The target is a lipoprotein from Bacteroidota.

Target sequence: MNNINKTIMFFLSFVLFSCNENLSLNEKDVIKYDYLKPFLISNKTDFEGKHNIDTEDFEFSYEVVNTKRVLNEIDEKAKRESWHKRNLNTNTISYSKEIEIFKSELSLVVVNIKILENDNRIYFEIK

Starting antibody Fv, each chain numbered sequentially: VH: QVQLKESGPGLVAPSQSLSITCTVSGLSILFVSFNWVRQPPGKGLEWLGMIVRVGITVYNSTLKSRLSISKDNSKSQIFLKMNSLQTIDDARYYCVRLTMSPPKYSYWGQGTLVTVSA VL: QAVVTQESALTTSPGETVTLTCRSSTGAVADGNKANWVQEKPDHLFTGLIGATSNRFPGVPARFSGSLIGDKAALTITGAQTEDEAIYFCALRINKLVVFGGGTKLTVL

Predicted starting complex, target first:
Amino acid sequence: MNNINKTIMFFLSFVLFSCNENLSLNEKDVIKYDYLKPFLISNKTDFEGKHNIDTEDFEFSYEVVNTKRVLNEIDEKAKRESWHKRNLNTNTISYSKEIEIFKSELSLVVVNIKILENDNRIYFEIK
Amino acid sequence: QVQLKESGPGLVAPSQSLSITCTVSGLSILFVSFNWVRQPPGKGLEWLGMIVRVGITVYNSTLKSRLSISKDNSKSQIFLKMNSLQTIDDARYYCVRLTMSPPKYSYWGQGTLVTVSA
Amino acid sequence: QAVVTQESALTTSPGETVTLTCRSSTGAVADGNKANWVQEKPDHLFTGLIGATSNRFPGVPARFSGSLIGDKAALTITGAQTEDEAIYFCALRINKLVVFGGGTKLTVL
């Protein structure tokens, strides 16, 4: 029963997911963003990413061996690059930074990090 | 202030390739997407394709085999290449920031006229 | 390939309300189609008016509004002005593609 229900939910999610305005991202597409370097650690595997055509937001996730250690590494690097940290809840950390997009104009970039219980995968949402 | 300026060859011989450059100022092409649109003389608008902020492209399905869109973030330039031009490709070609999600702006370039002549 | 259809021409008078429509061959137009409205004036002057069905771009006069009416996207000009004489295009997101309508020539007499 539970396995069949999970399979049906997965297919429905996959169908809805593949019908929305998302494009798949590779790591090479994201690494071009110098300001995201604190969030792209070297010891990671199984990178997955997607880009929403309409909102222009993108997401990525990857697996790590030690989630706590990697989150601490990300935090140290982000603080050195002047990101503001905010803990939204036990599973979500938000980093924000004003980036110059053109001469004297600034844009607020937000990186939300999500971690699920019993999961060695870190999820990033770039707004 | 945001400006999109297209620069193209004007005249192209049949069966040759078209290359158009869109130079963007007042807006970083690292953060937003851009579209190419054309208008044949006396006709409506035709969407050619887009390049999203991370550099992935989506093309008009009927023209896809002849199109290539790319960009150079360091030069603030977006490129359109179209192969195997014929007289049916006569049009004014536009670089467009076509915004689908609020509260963002839409911007149109002035367009560049391309004529395919024998 | 999806086809987007608009009225070819409409005539109105100053101060009147006129509604332009945008229909898709793939079904009823919904918010997910992100309907856009663009104005063309001489010489090849294009101005975005509305995005995402109903959101007016900055600087666009308040007389322009966007909505869904029945199965169609709609652009309504409430209290048309003589300077509103133009060609109006709609564009729809259909899957990952953008499809323009044929344009509506609006005459204001």

Every structure and binding outcome here is predicted by computer, not measured.

Round 1. Do the swaps H:S101T and L:K34Y make the antibody a weaker binder? (H: and L: mark its heavy and light chains; target residues have no prefix.)

Prediction: Yes, weaker. Both positions still lie against D54, and the threonine adds a hydrogen bond to its backbone, but L:K96 loses touch with I53. Removing a positive charge beside the acidic D54 may be the cost, though neither swap is tested alone. The starting design remains the best design so far.

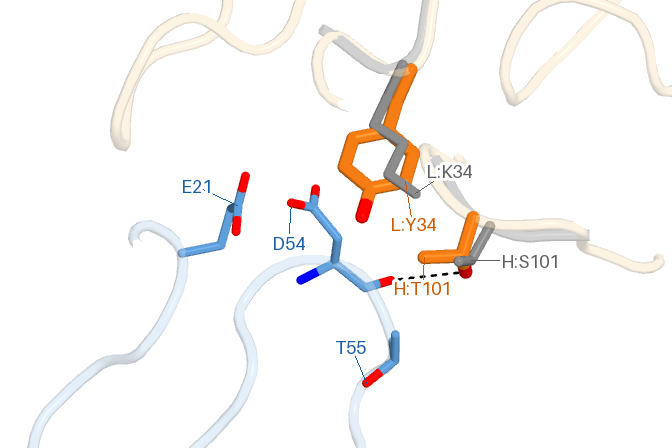
H:S101T and L:K34Y beside E21, D54 and T55, with old side chains in gray, new ones in orange and target residues in blue. In every panel, a dashed line is a polar contact in that particular model; the description keeps to bonds found in a majority of the models.

Round 2. Would a variant with H:G26S and H:F31I outcompete the best design so far for the target?

Prediction: Plausibly not; they look evenly matched. In the first heavy-chain loop, H:F31 rests on I101 and V109, whereas the smaller isoleucine only grazes the target. The backbone of H:S26 gains a hydrogen bond to E105, and H:L30 picks up Y35 and I101. Gains and losses may cancel, and neither swap is kept.

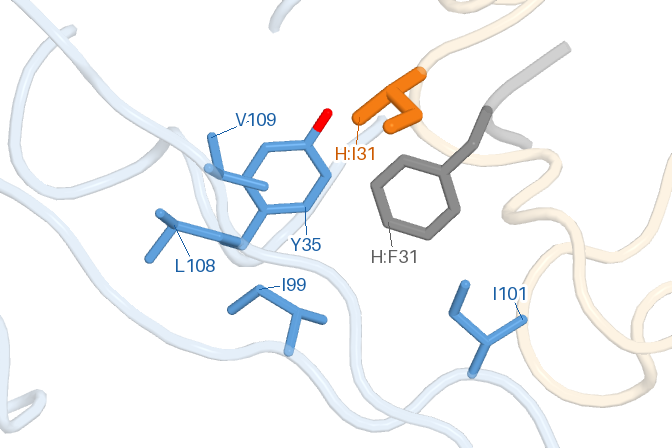
H:F31I with Y35, I99, I101, L108 and V109.

Round 3. Would the antibody bind better or worse after H:R53N and L:K96N?

Prediction: Neither, it should be similar. In the second heavy-chain loop, H:N53 gives up arginine's packing against H51, E56 and F58, but keeps the hydrogen bonds to Y33 and E56 and adds one to H51. L:N96 only brushes L23 and I53, where lysine lay snugly. The new bond may offset the lost packing. The pair is set aside.

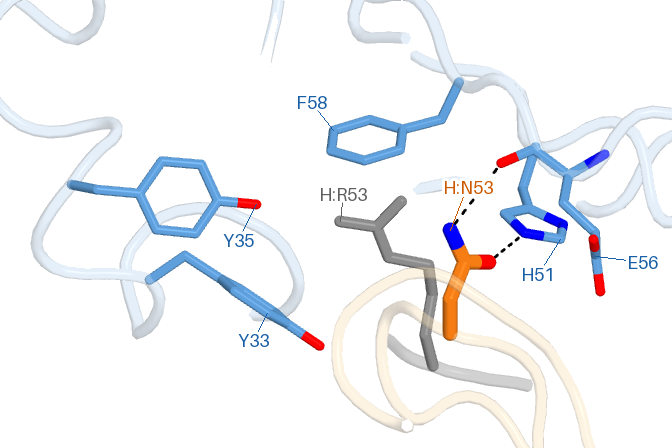
H:R53N among Y33, Y35, H51, E56 and F58.

Round 4. Does pairing H:S33Y with H:R53I favour binding or disfavour it?

Prediction: It strongly disfavours it. H:S33 bonds to E56 through both backbone and side chain; tyrosine loses both bonds and simply leans on I53 and E56. H:I53 still meets H51 and F58 but no longer bonds to Y33 or E56, while H:V52 and H:V58 come away from L23. Stripping so many polar partners from E56 probably contributes to the large loss. Both swaps are dropped.

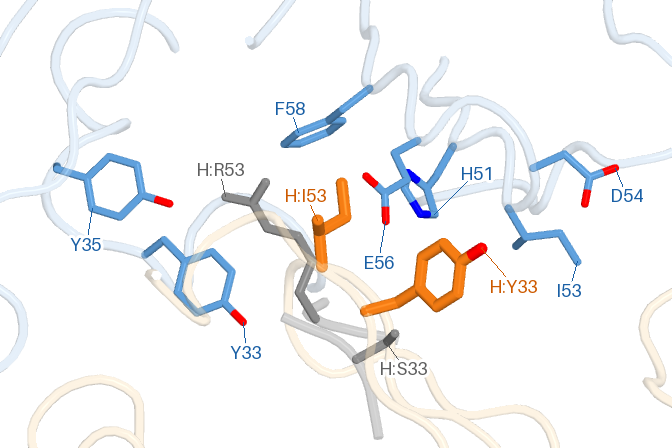
H:S33Y and H:R53I with Y33, H51, I53, E56 and F58.

Round 5. Could you tell me whether L:R93F improves affinity for the target?

Prediction: No, affinity drops. This arginine in the third light-chain loop touches E21 and forms a salt bridge with D54. Phenylalanine keeps E21 and reaches I53, but cannot pair with a charge. L:K34 forms a bridge to D54 instead, apparently without making up the difference, so the arginine stays.

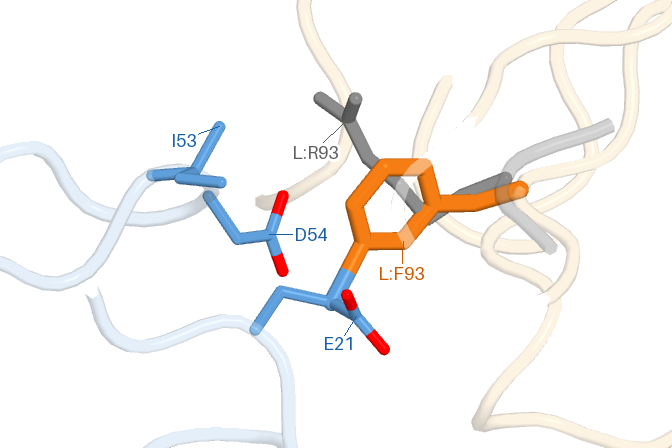
L:R93F beside E21, I53 and D54.

Round 6. Do H:L30I and H:S33K improve complementarity at the interface?

Prediction: No, binding worsens. H:L30 sits against Y33 and bonds to it through the backbone, while isoleucine hardly reaches it. H:K33 gains contacts with I53 and keeps the backbone bond to E56, but loses serine's side-chain bond and forms no salt bridge in its place. Either loss could be responsible, and neither swap is kept.

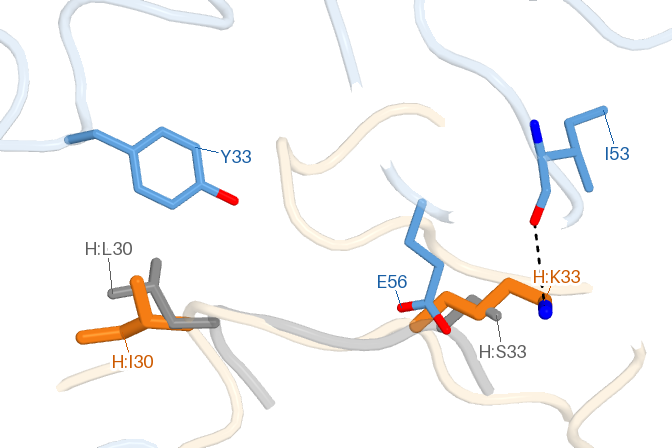
H:L30I and H:S33K with Y33, I53 and E56.

Round 7. Does H:V32K make the antibody a weaker binder?

Prediction: Yes, weaker. Valine and lysine alike only skim E56, so direct contacts do not explain the result. Elsewhere, H:L30 trades its packing against Y33 for I101, and L:K96 loses I53, among other shifts. The valine may help shape its loop, and it is retained.

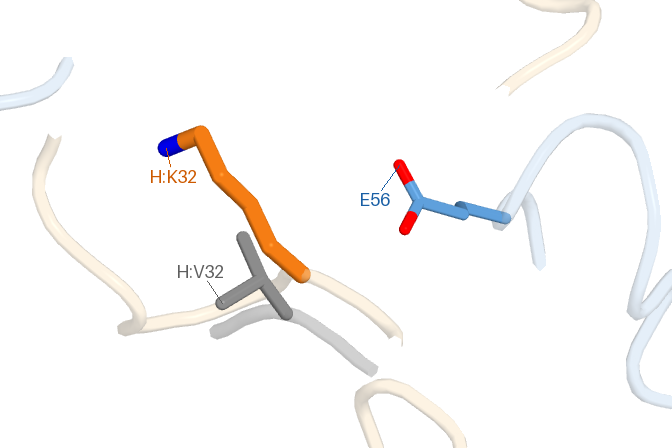
H:V32K near E56.

Round 8. Would the H:V54I variant outcompete the best design so far?

Prediction: Plausibly not; the two look level. H:V54, in the second heavy-chain loop, nestles against L25, Y33 and F58. Isoleucine adds V30, H51 and a backbone bond to Y33, but lets go of L25. One extra carbon seems to rearrange the contacts in this largely hydrophobic patch without a net gain, and the swap is not adopted.

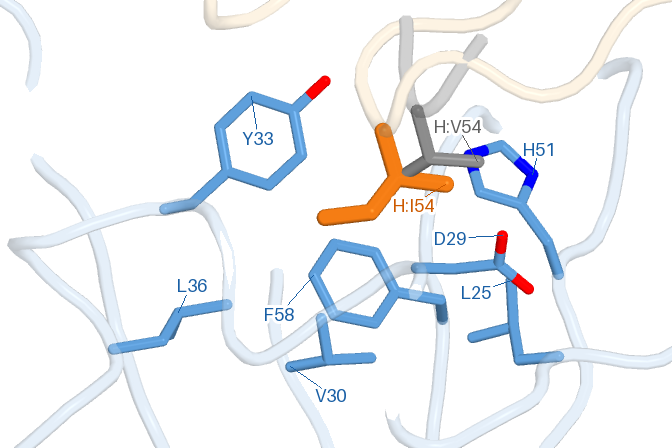
H:V54I among L25, V30, Y33, H51 and F58.

Round 9. Would the antibody bind better or worse after H:R53N alone?

Prediction: Neither, it should be much the same. Asparagine again preserves the bonds to Y33 and the E56 backbone and adds one to H51, while giving up packing against E56 and F58. This suggests that hydrogen bonding matters more here than length or charge. Set beside round 3, it also implies that L:K96N made little difference there. The arginine stays.

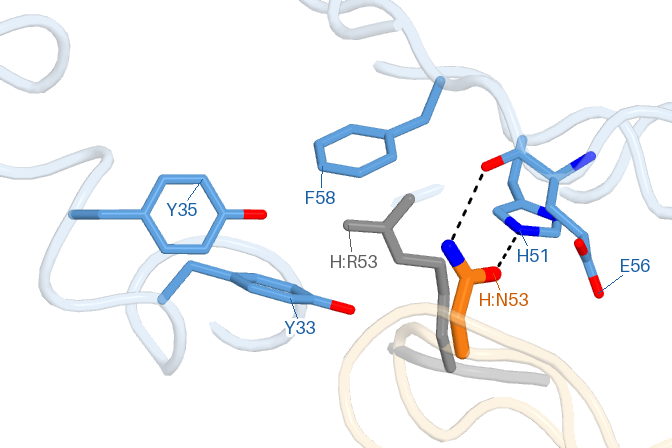
H:R53N with Y33, Y35, H51, E56 and F58.

Round 10. Does L:A30T favour binding or disfavour it?

Prediction: Neither, it seems. This position in the first light-chain loop makes no lasting contact with the target as either residue, so the added hydroxyl and methyl groups presumably have nothing to engage. The design is left as it is.

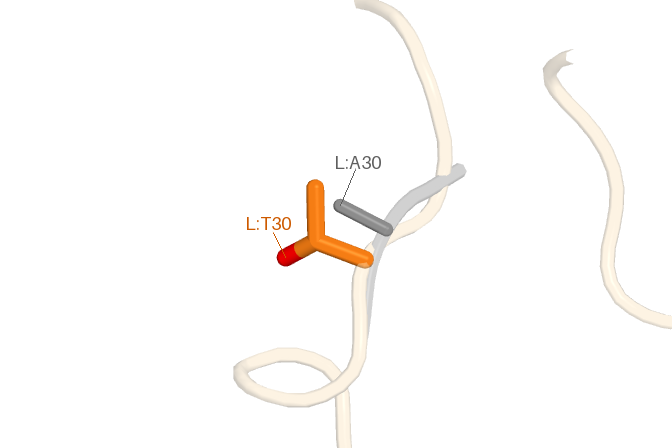
L:A30T, with no target residue near enough to draw.

Round 11. Can you say whether H:V52N and H:I56L improve affinity?

Prediction: No, affinity drops sharply. H:V52 lies against both L23 and H51; asparagine bonds to H51 but abandons L23. H:L56 keeps isoleucine's contact with L23 and extends to L25 and D29. A polar amide at a hydrophobic contact is a plausible cause, although the leucine's different shape could also matter. Both are discarded.

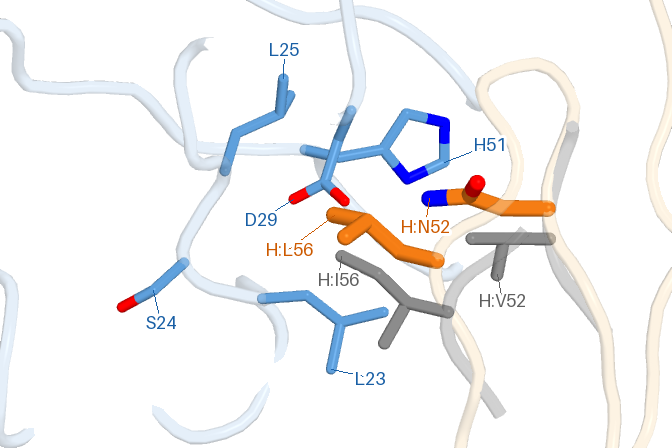
H:V52N and H:I56L with L23, S24, L25, D29 and H51.

Round 12. Do H:L30N and H:F31V improve complementarity with the target?

Prediction: No, binding worsens. H:N30 holds Y33 just as leucine does, while H:V31 keeps I101 but falls short of V109. Losing the broad aromatic surface may hurt, but isoleucine was tolerated there in round 2, so the asparagine may share the blame. The starting design is still the best design so far.

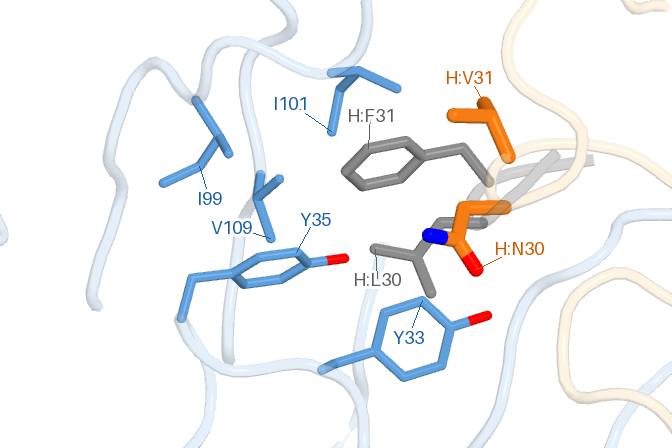
H:L30N and H:F31V with Y33, Y35, I99, I101 and V109.

Round 13. Does H:V54F make the antibody a weaker binder?

Prediction: No, a stronger one. Phenylalanine keeps L25, Y33 and F58, adds D29 and H51, and makes a backbone hydrogen bond to K32. The ring appears to fill this patch more completely than valine or isoleucine. Farther away, H:S28 bonds to the I101 backbone and L:N95 and L:K96 bond to N20, though H:R53 stops packing against E56. The swap is carried forward.

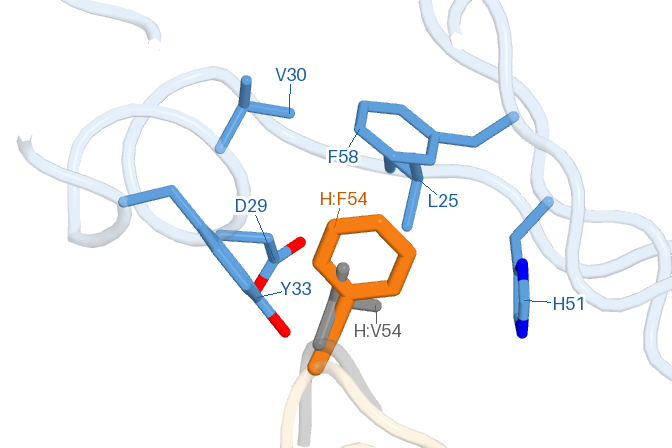
H:V54F among L25, D29, V30, Y33, H51 and F58.

Round 14. Would a variant adding H:L30K and H:F31Y outcompete the best design so far?

Prediction: Yes, plausibly it would. H:K30 preserves leucine's contacts with Y33. H:F31 by now rests on Y35 and I101, and tyrosine extends that to Y33 and I99. H:V2 and H:L27 also meet F102, and H:G26 pairs backbone to backbone with K103. This wider footprint seems to outweigh the loss of the H:S28 bond and of H:R53's packing against H51 and F58. Both swaps are kept, their separate shares unknown.

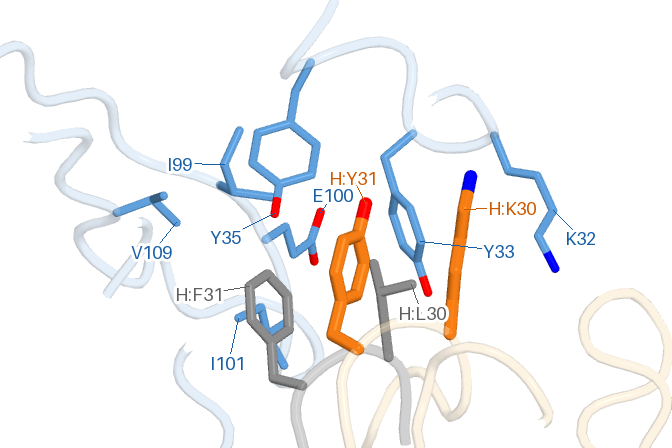
H:L30K and H:F31Y with K32, Y33, Y35, I99 and I101.

Round 15. Would the antibody bind better or worse after H:S101V and L:N33Q?

Prediction: Better. In the best design so far, H:S101 in the third heavy-chain loop no longer has a stable contact, whereas valine settles against D54. L:Q33, like the asparagine before it, only grazes N20. Meanwhile L:K34 gains a salt bridge with D54, L:R93 a backbone bond to N20, and L:K96 a bond to the C19 backbone. The pair may help seat the light chain, and both swaps are carried forward.

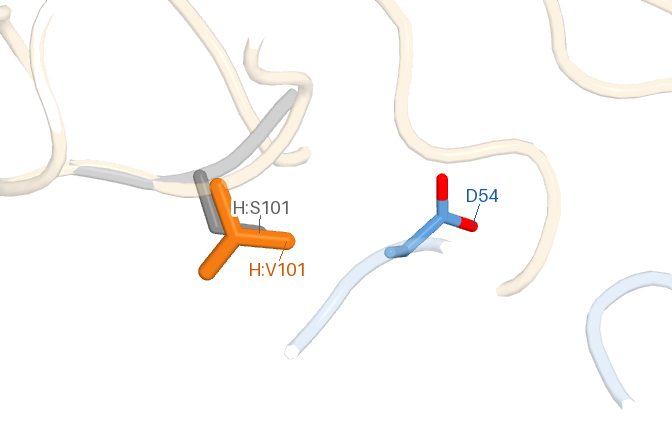
H:S101V beside D54.

Round 16. Does combining H:S33T with H:Y107W favour binding or disfavour it?

Prediction: It disfavours it. Threonine keeps both of serine's bonds to E56, and tryptophan lies against F102 as tyrosine does, so the swapped residues' own contacts offer no explanation. The salt bridge from L:K34 to D54 disappears, which may account for the decline. Neither swap is kept.

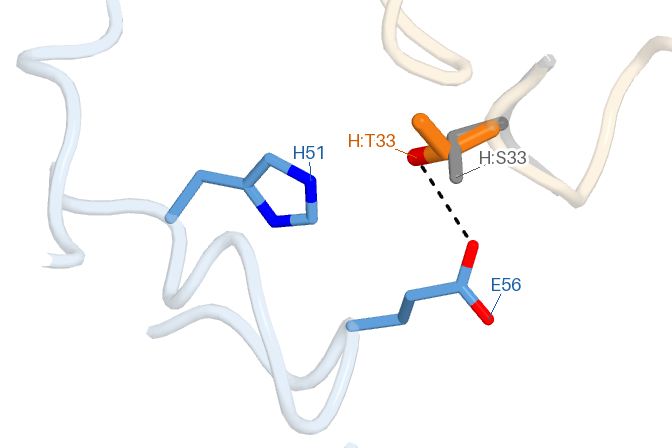
H:S33T with H51 and E56.

The best design overall comes from round 15 and carries H:L30K, H:F31Y, H:V54F, H:S101V and L:N33Q. It is predicted to bind far better than the starting design, with a confidently modelled interface.

Final sequence: VH: QVQLKESGPGLVAPSQSLSITCTVSGLSIKYVSFNWVRQPPGKGLEWLGMIVRFGITVYNSTLKSRLSISKDNSKSQIFLKMNSLQTIDDARYYCVRLTMVPPKYSYWGQGTLVTVSA VL: QAVVTQESALTTSPGETVTLTCRSSTGAVADGQKANWVQEKPDHLFTGLIGATSNRFPGVPARFSGSLIGDKAALTITGAQTEDEAIYFCALRINKLVVFGGGTKLTVL

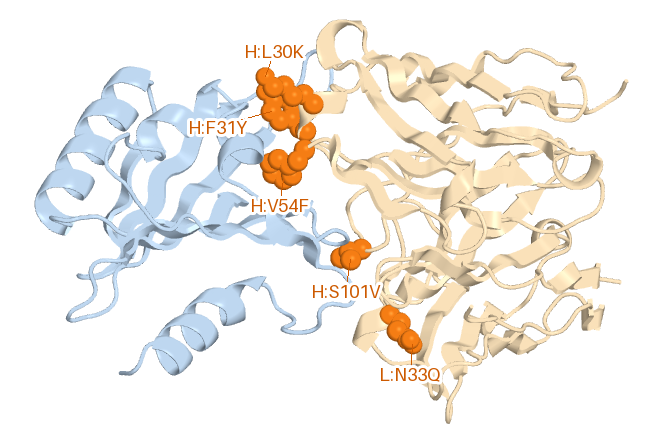
The whole final complex, with the target in pale blue, the antibody in pale orange and the side chains that differ from the start as orange spheres.

Against this target, the predictions favour an aromatic ring, H:F54, in the patch formed by L25, V30, Y33, H51 and F58; this is the only gain traced to a single swap. Beside it, the hydrophobic H:V52, H:I56 and H:V58 cover L23. On the evidence of paired swaps, they also favour H:K30 with H:Y31, whose ring spans Y33, Y35, I99 and I101, and H:V101 against D54 together with L:Q33.

The target's acidic residues appear to want polar and positive partners: the small H:S33 and the basic H:R97 and H:K104 for E56, and L:K34 and L:R93 for D54. H:R53 can give way to asparagine, which retains its hydrogen bonding.

The predictions argue against replacing L:R93 with a hydrophobic ring or putting lysine in place of H:V32. Less certainly, because these swaps came in pairs, they also argue against enlarging H:S33, making H:V52 polar, making H:R53 hydrophobic, or removing the charge of L:K34.